A tyrosine stood among the acidic residues of a largely helical patch on our target, a DUF7832 domain-containing protein from Pseudomonas. Facing that patch was an antibody Fv. Every structure and every effect on binding described here was predicted by computation, not measured.

The target: MTYDDASLRALATLPHTALFVAWAVQRSLTSRNFQADFDYEINSLVERTLTPGLFFRQCCDSRLNAEDLNRQGNAFVAHYQAIENGQFAADCQDLLATKGDRPSSVADTWDNFDRLKPRLDERFAQWQKDLYLATSTTI

The starting antibody: VH: QVQLQQSDAELVKPGASVKISCKASGYTFSRRKMHWVKQKPEQGLEWIGYILVSSGETKYNEKFKGKATLTADKSSSTAYMQLNSLTSEDSAVYFCKMNSNTYWGQGTTLTVSS VL: DIVMTQSQKFMSTSLGNRVSVTCKASQNVKKNLAWFQQKPGQSPKTLIYSASKRYSGVPDRFTGSGSGTDFTLTINNVQSEDLAEYFCQQANQEPRTFGGGTKLEIK

Predicted complex (target, then binder):
């Protein structure tokens, strides 16, 4: 799978990447190997008995790799976190910033996931729509 | 595919210690849990515990606390289980297993005999 | 500890038949249940994870079902290579625990 390696590296260093990964799990954007390897941890994450941060540490060694996502997941990361935009970082600042703290100081909580999820869903849906329109105009 | 190669069978005397190795071939070692399982002849399987290879963090079945010590070496892609104060009750086949649903190692037979 | 019970220690069948191996948990384990196959003289091999999902390379004739406390491994069209012992394992709660096993003999 080919994708913009710079975008993945940028996302992997962001303090809220664990929330993105938890969302990607919910959207079935993880790879088949990842799903088989971590099926019990994924079940715990979905049932909220394991927090996004703990999941990310245990299953990803606190770093998101291309092999953790399927083709669609990697393509979305390339779109969403293009170096020029930094859209994930901006959305996290907009939705999760409290009292001027750095994003990295935001608690590993399901409340923060629930604040971010609707924005991620919106960004993903818009990207899919834009992708459909772009491919439909090839003549 | 990841393959798990365990150290050779051991014949040891009561009271000794043994260290069983499990070498992973493949690129996934540092981001995985390594589980250890005991199987006695004509008896069931017992989960010993795991090590989270990335951090060295361990979890043990209470039955094996003090008996087993789990470690890992990321640079050699090898996990280890040390068994202390061996008795005949420790004679078994021991398996390593990566994560919940990956292949098992081939097993290491431990015989504790005077 | 969650006790996993496989009430049938031995089962015998003929080639082409359908067999069901059962596993009962002493408390709710949701879908955190795996099935393993161990052929004589070999290490165990994963067949089913998350109660019903086949591991890579496992034939379609193996199916898993159930949730909560009652689980079934069904082997359709039994083949000679299915001569093995079958174990369930729960991973809902530590310590992870195994069923006692069911030995399948094929006549």
């Amino acid at each position: 799978m080919t994708y913009d390696d710079a975008s993945l590296r940028a996302l992997a260093t962001l303090p809220h990447t664990a929330l993105f990964v938890a969302w990607a799990v919910q959207r079935s954007l993880t790879s088949r190997n990842f799903q088989a390897d971590f099926d019990y941890e994924i079940n715990s994450l979905v049932e909220r008995t394991l927090t996004p941060g703990l999941f990310f540490r245990q299953c990803c060694d606190s770093r998101l790799n291309a092999e953790d996502l399927n083709r669609q997941g990697n393509a979305f990361v390339a779109h969403y976190q293009a170096i020029e935009n930094g859209q994930f970082a901006a959305d996290c600042q907009d939705l999760l910033a409290t009292k001027g703290d750095r994003p990295s100081s935001v608690a590993d909580t399901w409340d923060n996931f629930d604040r971010l999820k609707p924005r991620l869903d919106e960004r993903f849906a818009q990207w899919q729509k834009d992708l459909y329109l772009a491919t439909s105009t090839t003549i | 595919q990841v393959q798990l190669q365990q150290s050779d069978a051991e014949l040891v005397k009561p009271g000794a210690s043994v260290k069983i190795s499990c070498k992973a071939s493949g690129y996934t070692f540092s981001r995985r849990k390594m589980h250890w399982v005991k199987q006695k002849p004509e008896q069931g399987l017992e989960w010993i515990g795991y090590i989270l290879v990335s951090s060295g963090e361990t979890k043990y079945n209470e039955k094996f606390k003090g008996k087993a010590t789990l470690t890992a070496d990321k640079s050699s892609s090898t996990a280890y289980m040390q068994l202390n104060s061996l008795t005949s009750e420790d004679s078994a086949v021991y398996f390593c297993k990566m994560n919940s649903n990956t292949y098992w190692g081939q097993g290491t037979t431990l015989t504790v005999s005077s | 500890d969650i006790v996993m019970t496989q009430s049938q220690k031995f089962m015998s069948t003929s080639l082409g038949n359908r067999v069901s191996v059962t596993c009962k948990a002493s408390q709710n384990v949701k879908k955190n249940l795996a099935w393993f196959q161990q052929k004589p003289g070999q290490s165990p091999k994963t067949l089913i994870y998350s109660a019903s999902k086949r591991y890579s390379g496992v034939p379609d004739r193996f199916t898993g079902s159930g949730s909560g406390t009652d689980f079934t491994l069904t082997i359709n069209n039994v083949q000679s290579e299915d001569l093995a012992e079958y174990f369930c394992q729960q991973a809902n709660q530590e310590p992870r625990t195994f069923g006692g096993g069911t030995k399948l003999e094929i006549k």

Numbering runs sequentially along each chain. Antibody residues are labelled heavy or light, and all others belong to the target. Each mutant was built on the baseline, the best design so far, and compared with it.

## Heavy 101 and light 34

We began with lysine in place of heavy Asn101 and leucine in place of light Ala34, and the predicted consequence for complex formation was a loss. The asparagine, in CDR-H3, had hydrogen-bonded to Asp39 and the backbone of Ala36, whereas lysine found no lasting partner. Light 34 also lost its backbone hydrogen bond to Tyr40. A new bond from heavy Ser100 to Asp37 apparently could not compensate.

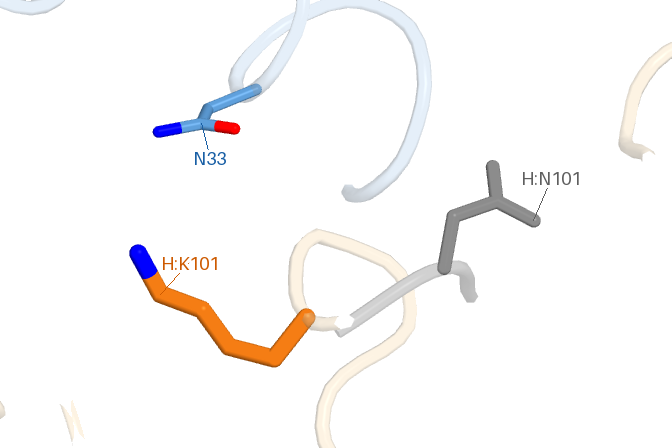
Lysine (orange) in place of heavy Asn101 (gray, overlaid on the new pose), with target Asn33 (blue). These views use one predicted model apiece and draw its polar contacts as dashes; some don't hold up in repeat predictions, and the text doesn't count them.

## Heavy 33 and light 93

Next came phenylalanine in place of heavy Lys33 and arginine in place of light Gln93. Against the target, this mutant was predicted to outperform the baseline, and it took over that role. The lysine's salt bridge to Glu41 and hydrogen bond to Gln58 gave way to a ring packed against both residues and Phe38. Light Arg96 now paired with Glu41, perhaps covering for the lysine, although heavy Arg32 let go of Asp37 and Phe38. Light Arg93 only grazed Tyr40, but the two substitutions could not be credited separately.

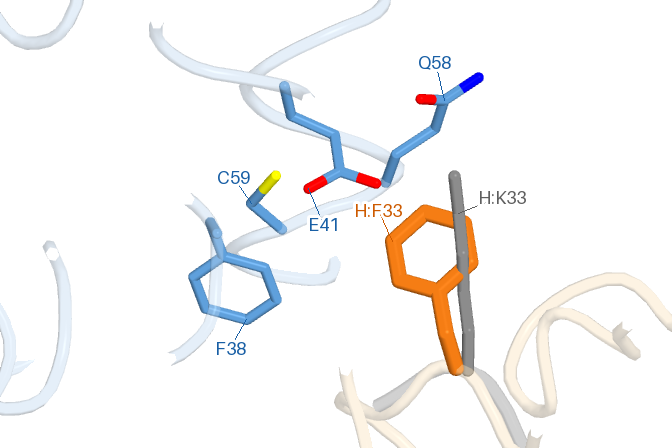
Phenylalanine in place of heavy Lys33, with target Phe38, Glu41, Gln58 and Cys59.

## Heavy 102 and light 96

With asparagine in place of heavy Thr102 and lysine in place of light Arg96, the predicted grip loosened sharply. No reliable pose emerged. The threonine had rested on Asp37, while the arginine had packed against Tyr40 and paired with Glu41. Lysine keeps the charge but lacks arginine's flat guanidinium group, a possible cause, though either substitution could have been responsible.

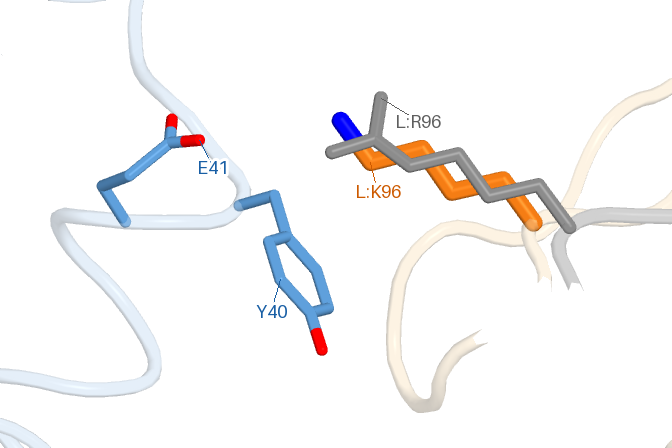
Lysine in place of light Arg96, overlaid on the earlier pose, with target Tyr40 and Glu41.

## Light 91

With glutamate in place of light Ala91, affinity in silico fell far below the baseline. The alanine, in CDR-L3, had sat against Tyr40, and the mutant could not be placed with confidence. A larger, negative side chain probably suited neither the space nor the acidic surroundings.

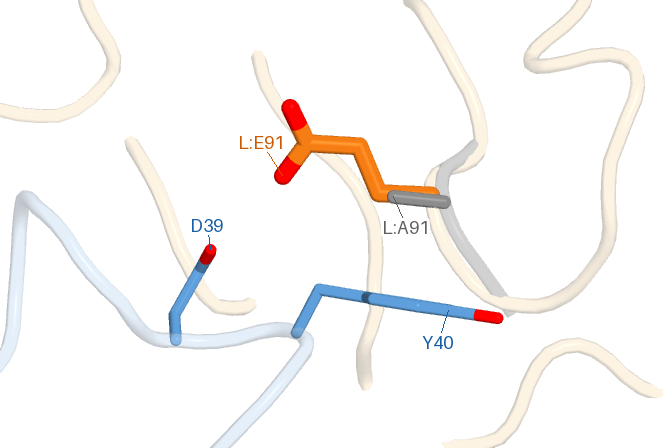
Glutamate in place of light Ala91, overlaid on the earlier pose, with target Asp39 and Tyr40.

## Heavy 33 and light 94

As for tyrosine in place of heavy Phe33 with arginine in place of light Glu94, predicted binding ended up much worse. Tyrosine kept the ring's packing and added a hydrogen bond to Gln58. However, light 94 lost its faint touch on Tyr40, and light Arg96 left both Tyr40 and Glu41. The new arginine may have repelled that neighbour, but tyrosine was never tested alone.

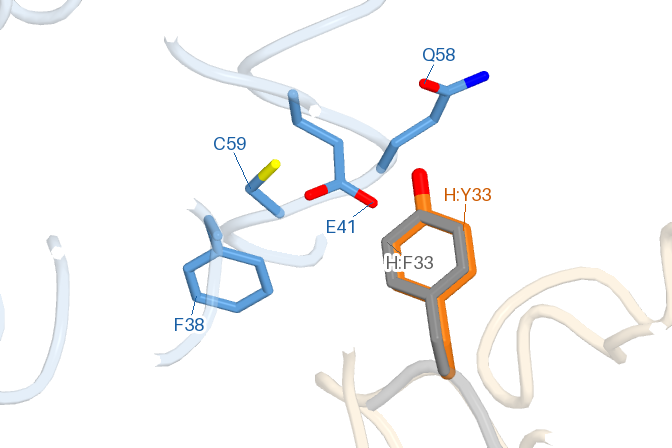
Tyrosine in place of heavy Phe33, with target Phe38, Glu41, Gln58 and Cys59.

## Light 92

Phenylalanine in place of light Asn92 brought a predicted gain in complex formation and gave us a new baseline. The asparagine had merely brushed Tyr40, while the ring packed against Asn43. That added surface seemingly outweighed the loss of light Asn32's hydrogen bond to Asn43.

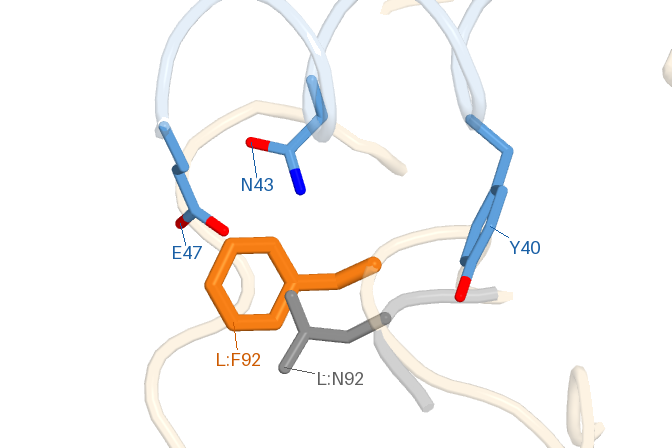
Phenylalanine in place of light Asn92, with target Tyr40, Asn43 and Glu47.

## Heavy 33 and light 49

With glycine in place of heavy Phe33 and glutamate in place of light Tyr49, modelled performance was far below the baseline. There was no trustworthy pose. The phenylalanine had covered Phe38, Glu41 and Gln58, and the framework tyrosine had packed on Gln35 and Ala36 and bonded to the backbone of target Arg32. Removing both rings plausibly stripped away too much packing.

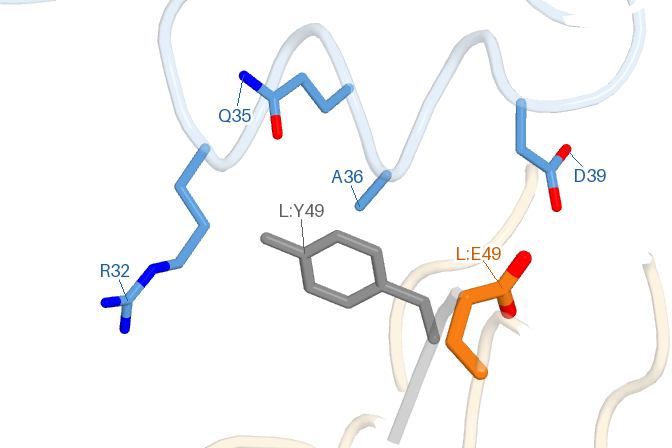
Glutamate in place of light Tyr49, with target Arg32, Gln35, Ala36 and Asp39.

## Heavy 52 and light 54

With tyrosine in place of heavy Leu52 and methionine in place of light Arg54, the computed grip loosened greatly. Again the pose was uncertain. Leucine had packed against Gln58, where tyrosine may have been too bulky. The arginine had bonded to target Arg32 through its backbone, which methionine also offers, but its lost charge could have mattered.

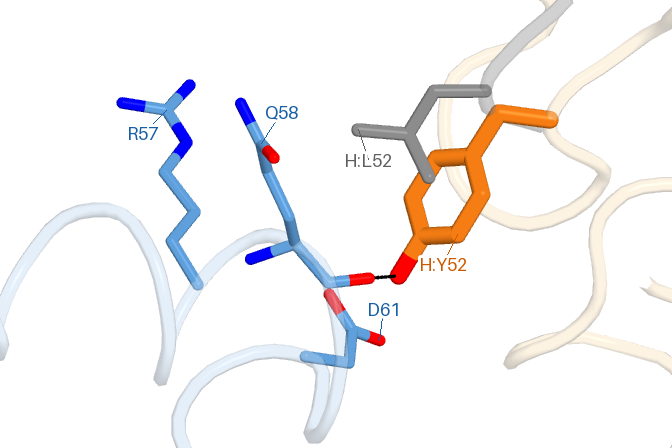
Tyrosine in place of heavy Leu52, with target Arg57, Gln58 and Asp61.

## Heavy 102 and light 31

With serine in place of heavy Thr102 and threonine in place of light Lys31, affinity improved in silico, and both were carried forward. Heavy 102 only skimmed Asp37 before and after, and light 31 never had a steady partner, so their own contacts did not explain the gain. Elsewhere, heavy Arg32 recovered its salt bridge to Asp37, and light Tyr49 gained a hydrogen bond to target Arg32.

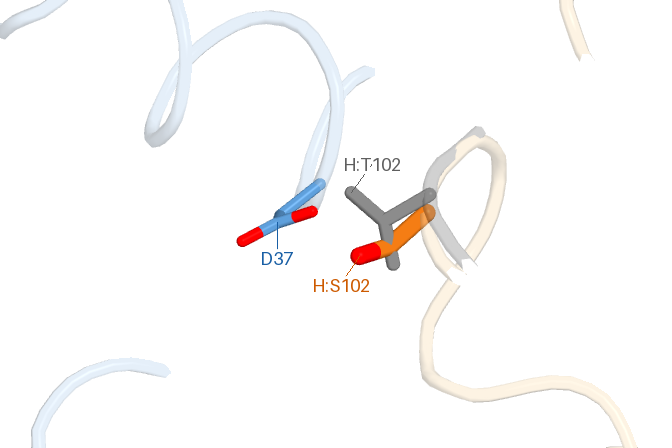
Serine in place of heavy Thr102, with target Asp37.

## Heavy 55

As for threonine in place of heavy Ser55, the antibody was expected to bind about as well as before. The extra methyl group turned a glancing contact with Arg57 into packing, apparently to little benefit, and the baseline stood.

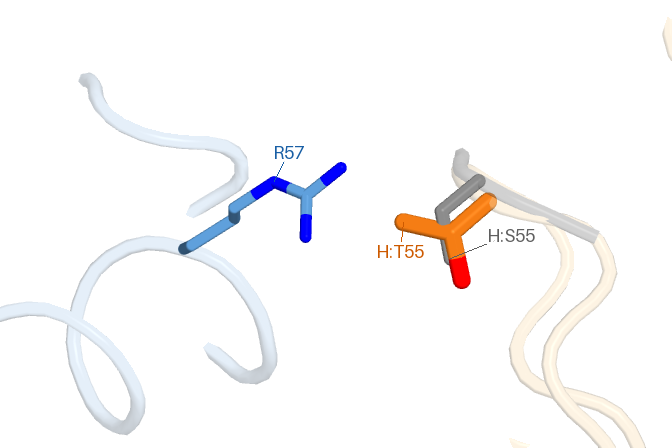
Threonine in place of heavy Ser55, with target Arg57.

## Heavy 30

Threonine in place of heavy Ser30 made no real difference to predicted complex formation, and was not kept. Both residues scarcely reached Asp61. Heavy Arg32 gained a salt bridge to Glu67, while light Tyr49 lost a hydrogen bond to target Arg32.

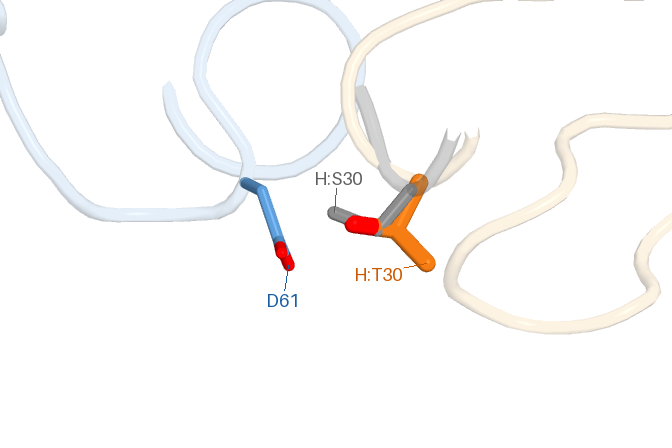
Threonine in place of heavy Ser30, with target Asp61.

## Light 53

With asparagine in place of light Lys53, modelled performance was on par with the baseline, which stayed. A hydrogen bond to Gln35 gave way to a faint touch on target Arg32. Heavy Arg32's bridge to Asp37 and light Tyr49's bond to target Arg32 also vanished, which cautions against crediting them for the earlier gain.

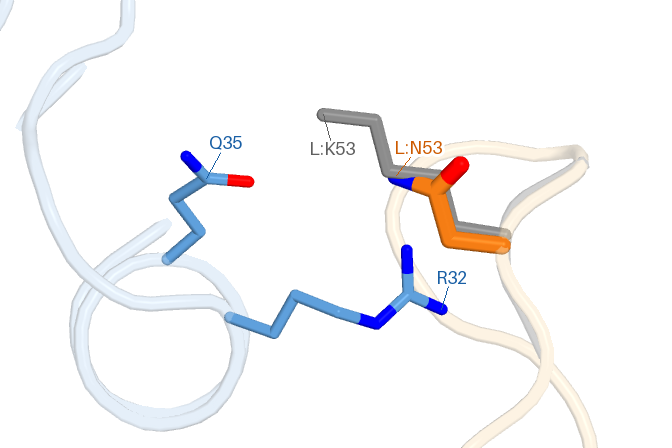
Asparagine in place of light Lys53, with target Arg32 and Gln35.

## Heavy 52 and light 93

With histidine in place of heavy Leu52 and leucine in place of light Arg93, the predicted grip loosened. Histidine still packed on Gln58 and added a hydrogen bond to its backbone. But light Arg93 had by now formed a salt bridge to Glu47, which leucine could not make. That loss was a plausible cause, though histidine may have contributed.

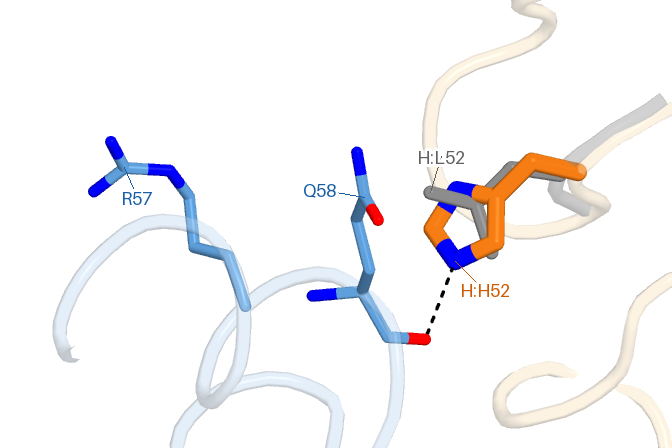
Histidine in place of heavy Leu52, with target Arg57 and Gln58.

## Heavy 57

With threonine in place of heavy Glu57, affinity in silico stayed level, and the baseline was unchanged. The salt bridge to target Arg57 disappeared with nothing replacing it, suggesting that it had been worth little.

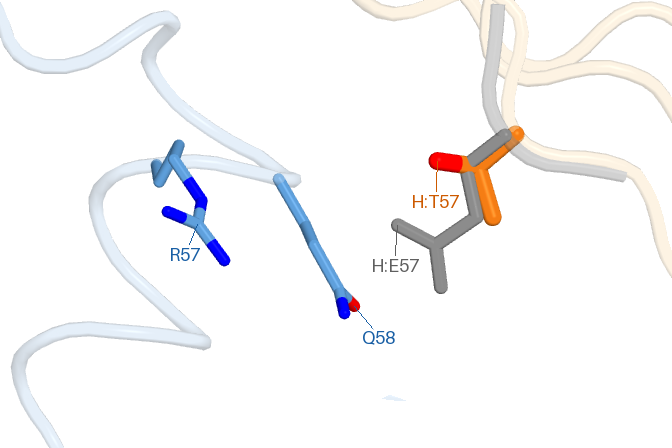
Threonine in place of heavy Glu57, with target Arg57 and Gln58.

## Heavy 101

As for serine in place of heavy Asn101, predicted binding ended up worse. Asparagine had packed on Ala36 and bonded to its backbone and to Asp39, while the shorter serine just brushed Ala36 and Asp37. Since lysine had also lost those bonds, the amide's reach and geometry probably mattered.

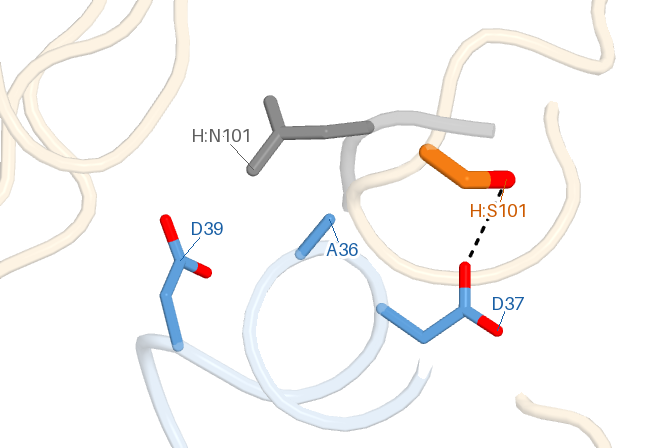
Serine in place of heavy Asn101, with target Ala36, Asp37 and Asp39.

## What the predictions favored

The best design carried heavy Phe33 and Ser102 with light Thr31, Phe92 and Arg93. Its interface was modelled confidently, and it was predicted to bind far better than the start.

Its sequence: VH: QVQLQQSDAELVKPGASVKISCKASGYTFSRRFMHWVKQKPEQGLEWIGYILVSSGETKYNEKFKGKATLTADKSSSTAYMQLNSLTSEDSAVYFCKMNSNSYWGQGTTLTVSS VL: DIVMTQSQKFMSTSLGNRVSVTCKASQNVKTNLAWFQQKPGQSPKTLIYSASKRYSGVPDRFTGSGSGTDFTLTINNVQSEDLAEYFCQQAFREPRTFGGGTKLEIK

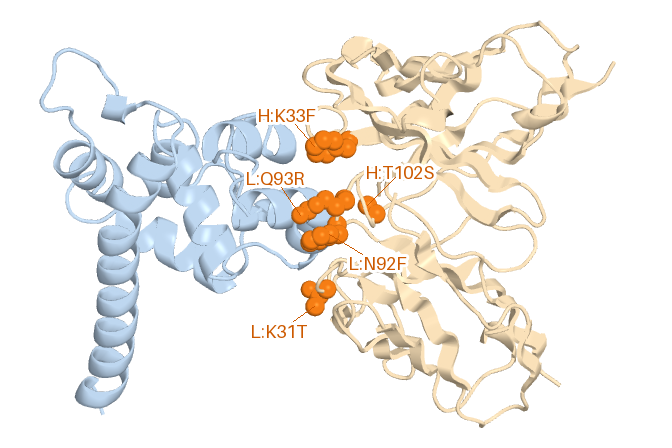
The final complex, with the target pale blue, the antibody pale orange and the changed side chains as orange spheres.

Single substitutions gave the clearest lessons. The predictions favored asparagine at heavy 101 for Ala36 and Asp39, a small alanine at light 91 beside Tyr40, and phenylalanine at light 92 against Asn43.

Paired substitutions pointed, less firmly, to phenylalanine at heavy 33 over Phe38, Glu41 and Gln58, leucine at heavy 52, tyrosine at light 49, and arginines at light 96 and 93 for Glu41 and Glu47. Heavy Arg31, never varied, engaged Glu67, Asp68 and the backbones of Cys60 and Arg63. Heavy 30, 55 and 57 and light 53 tolerated the changes tried.

The predictions argued against glutamate at light 91, shortening heavy 101, or disturbing light Arg96. They favored positive charge that actually reached an acidic partner, alongside close packing and well-placed hydrogen bonds.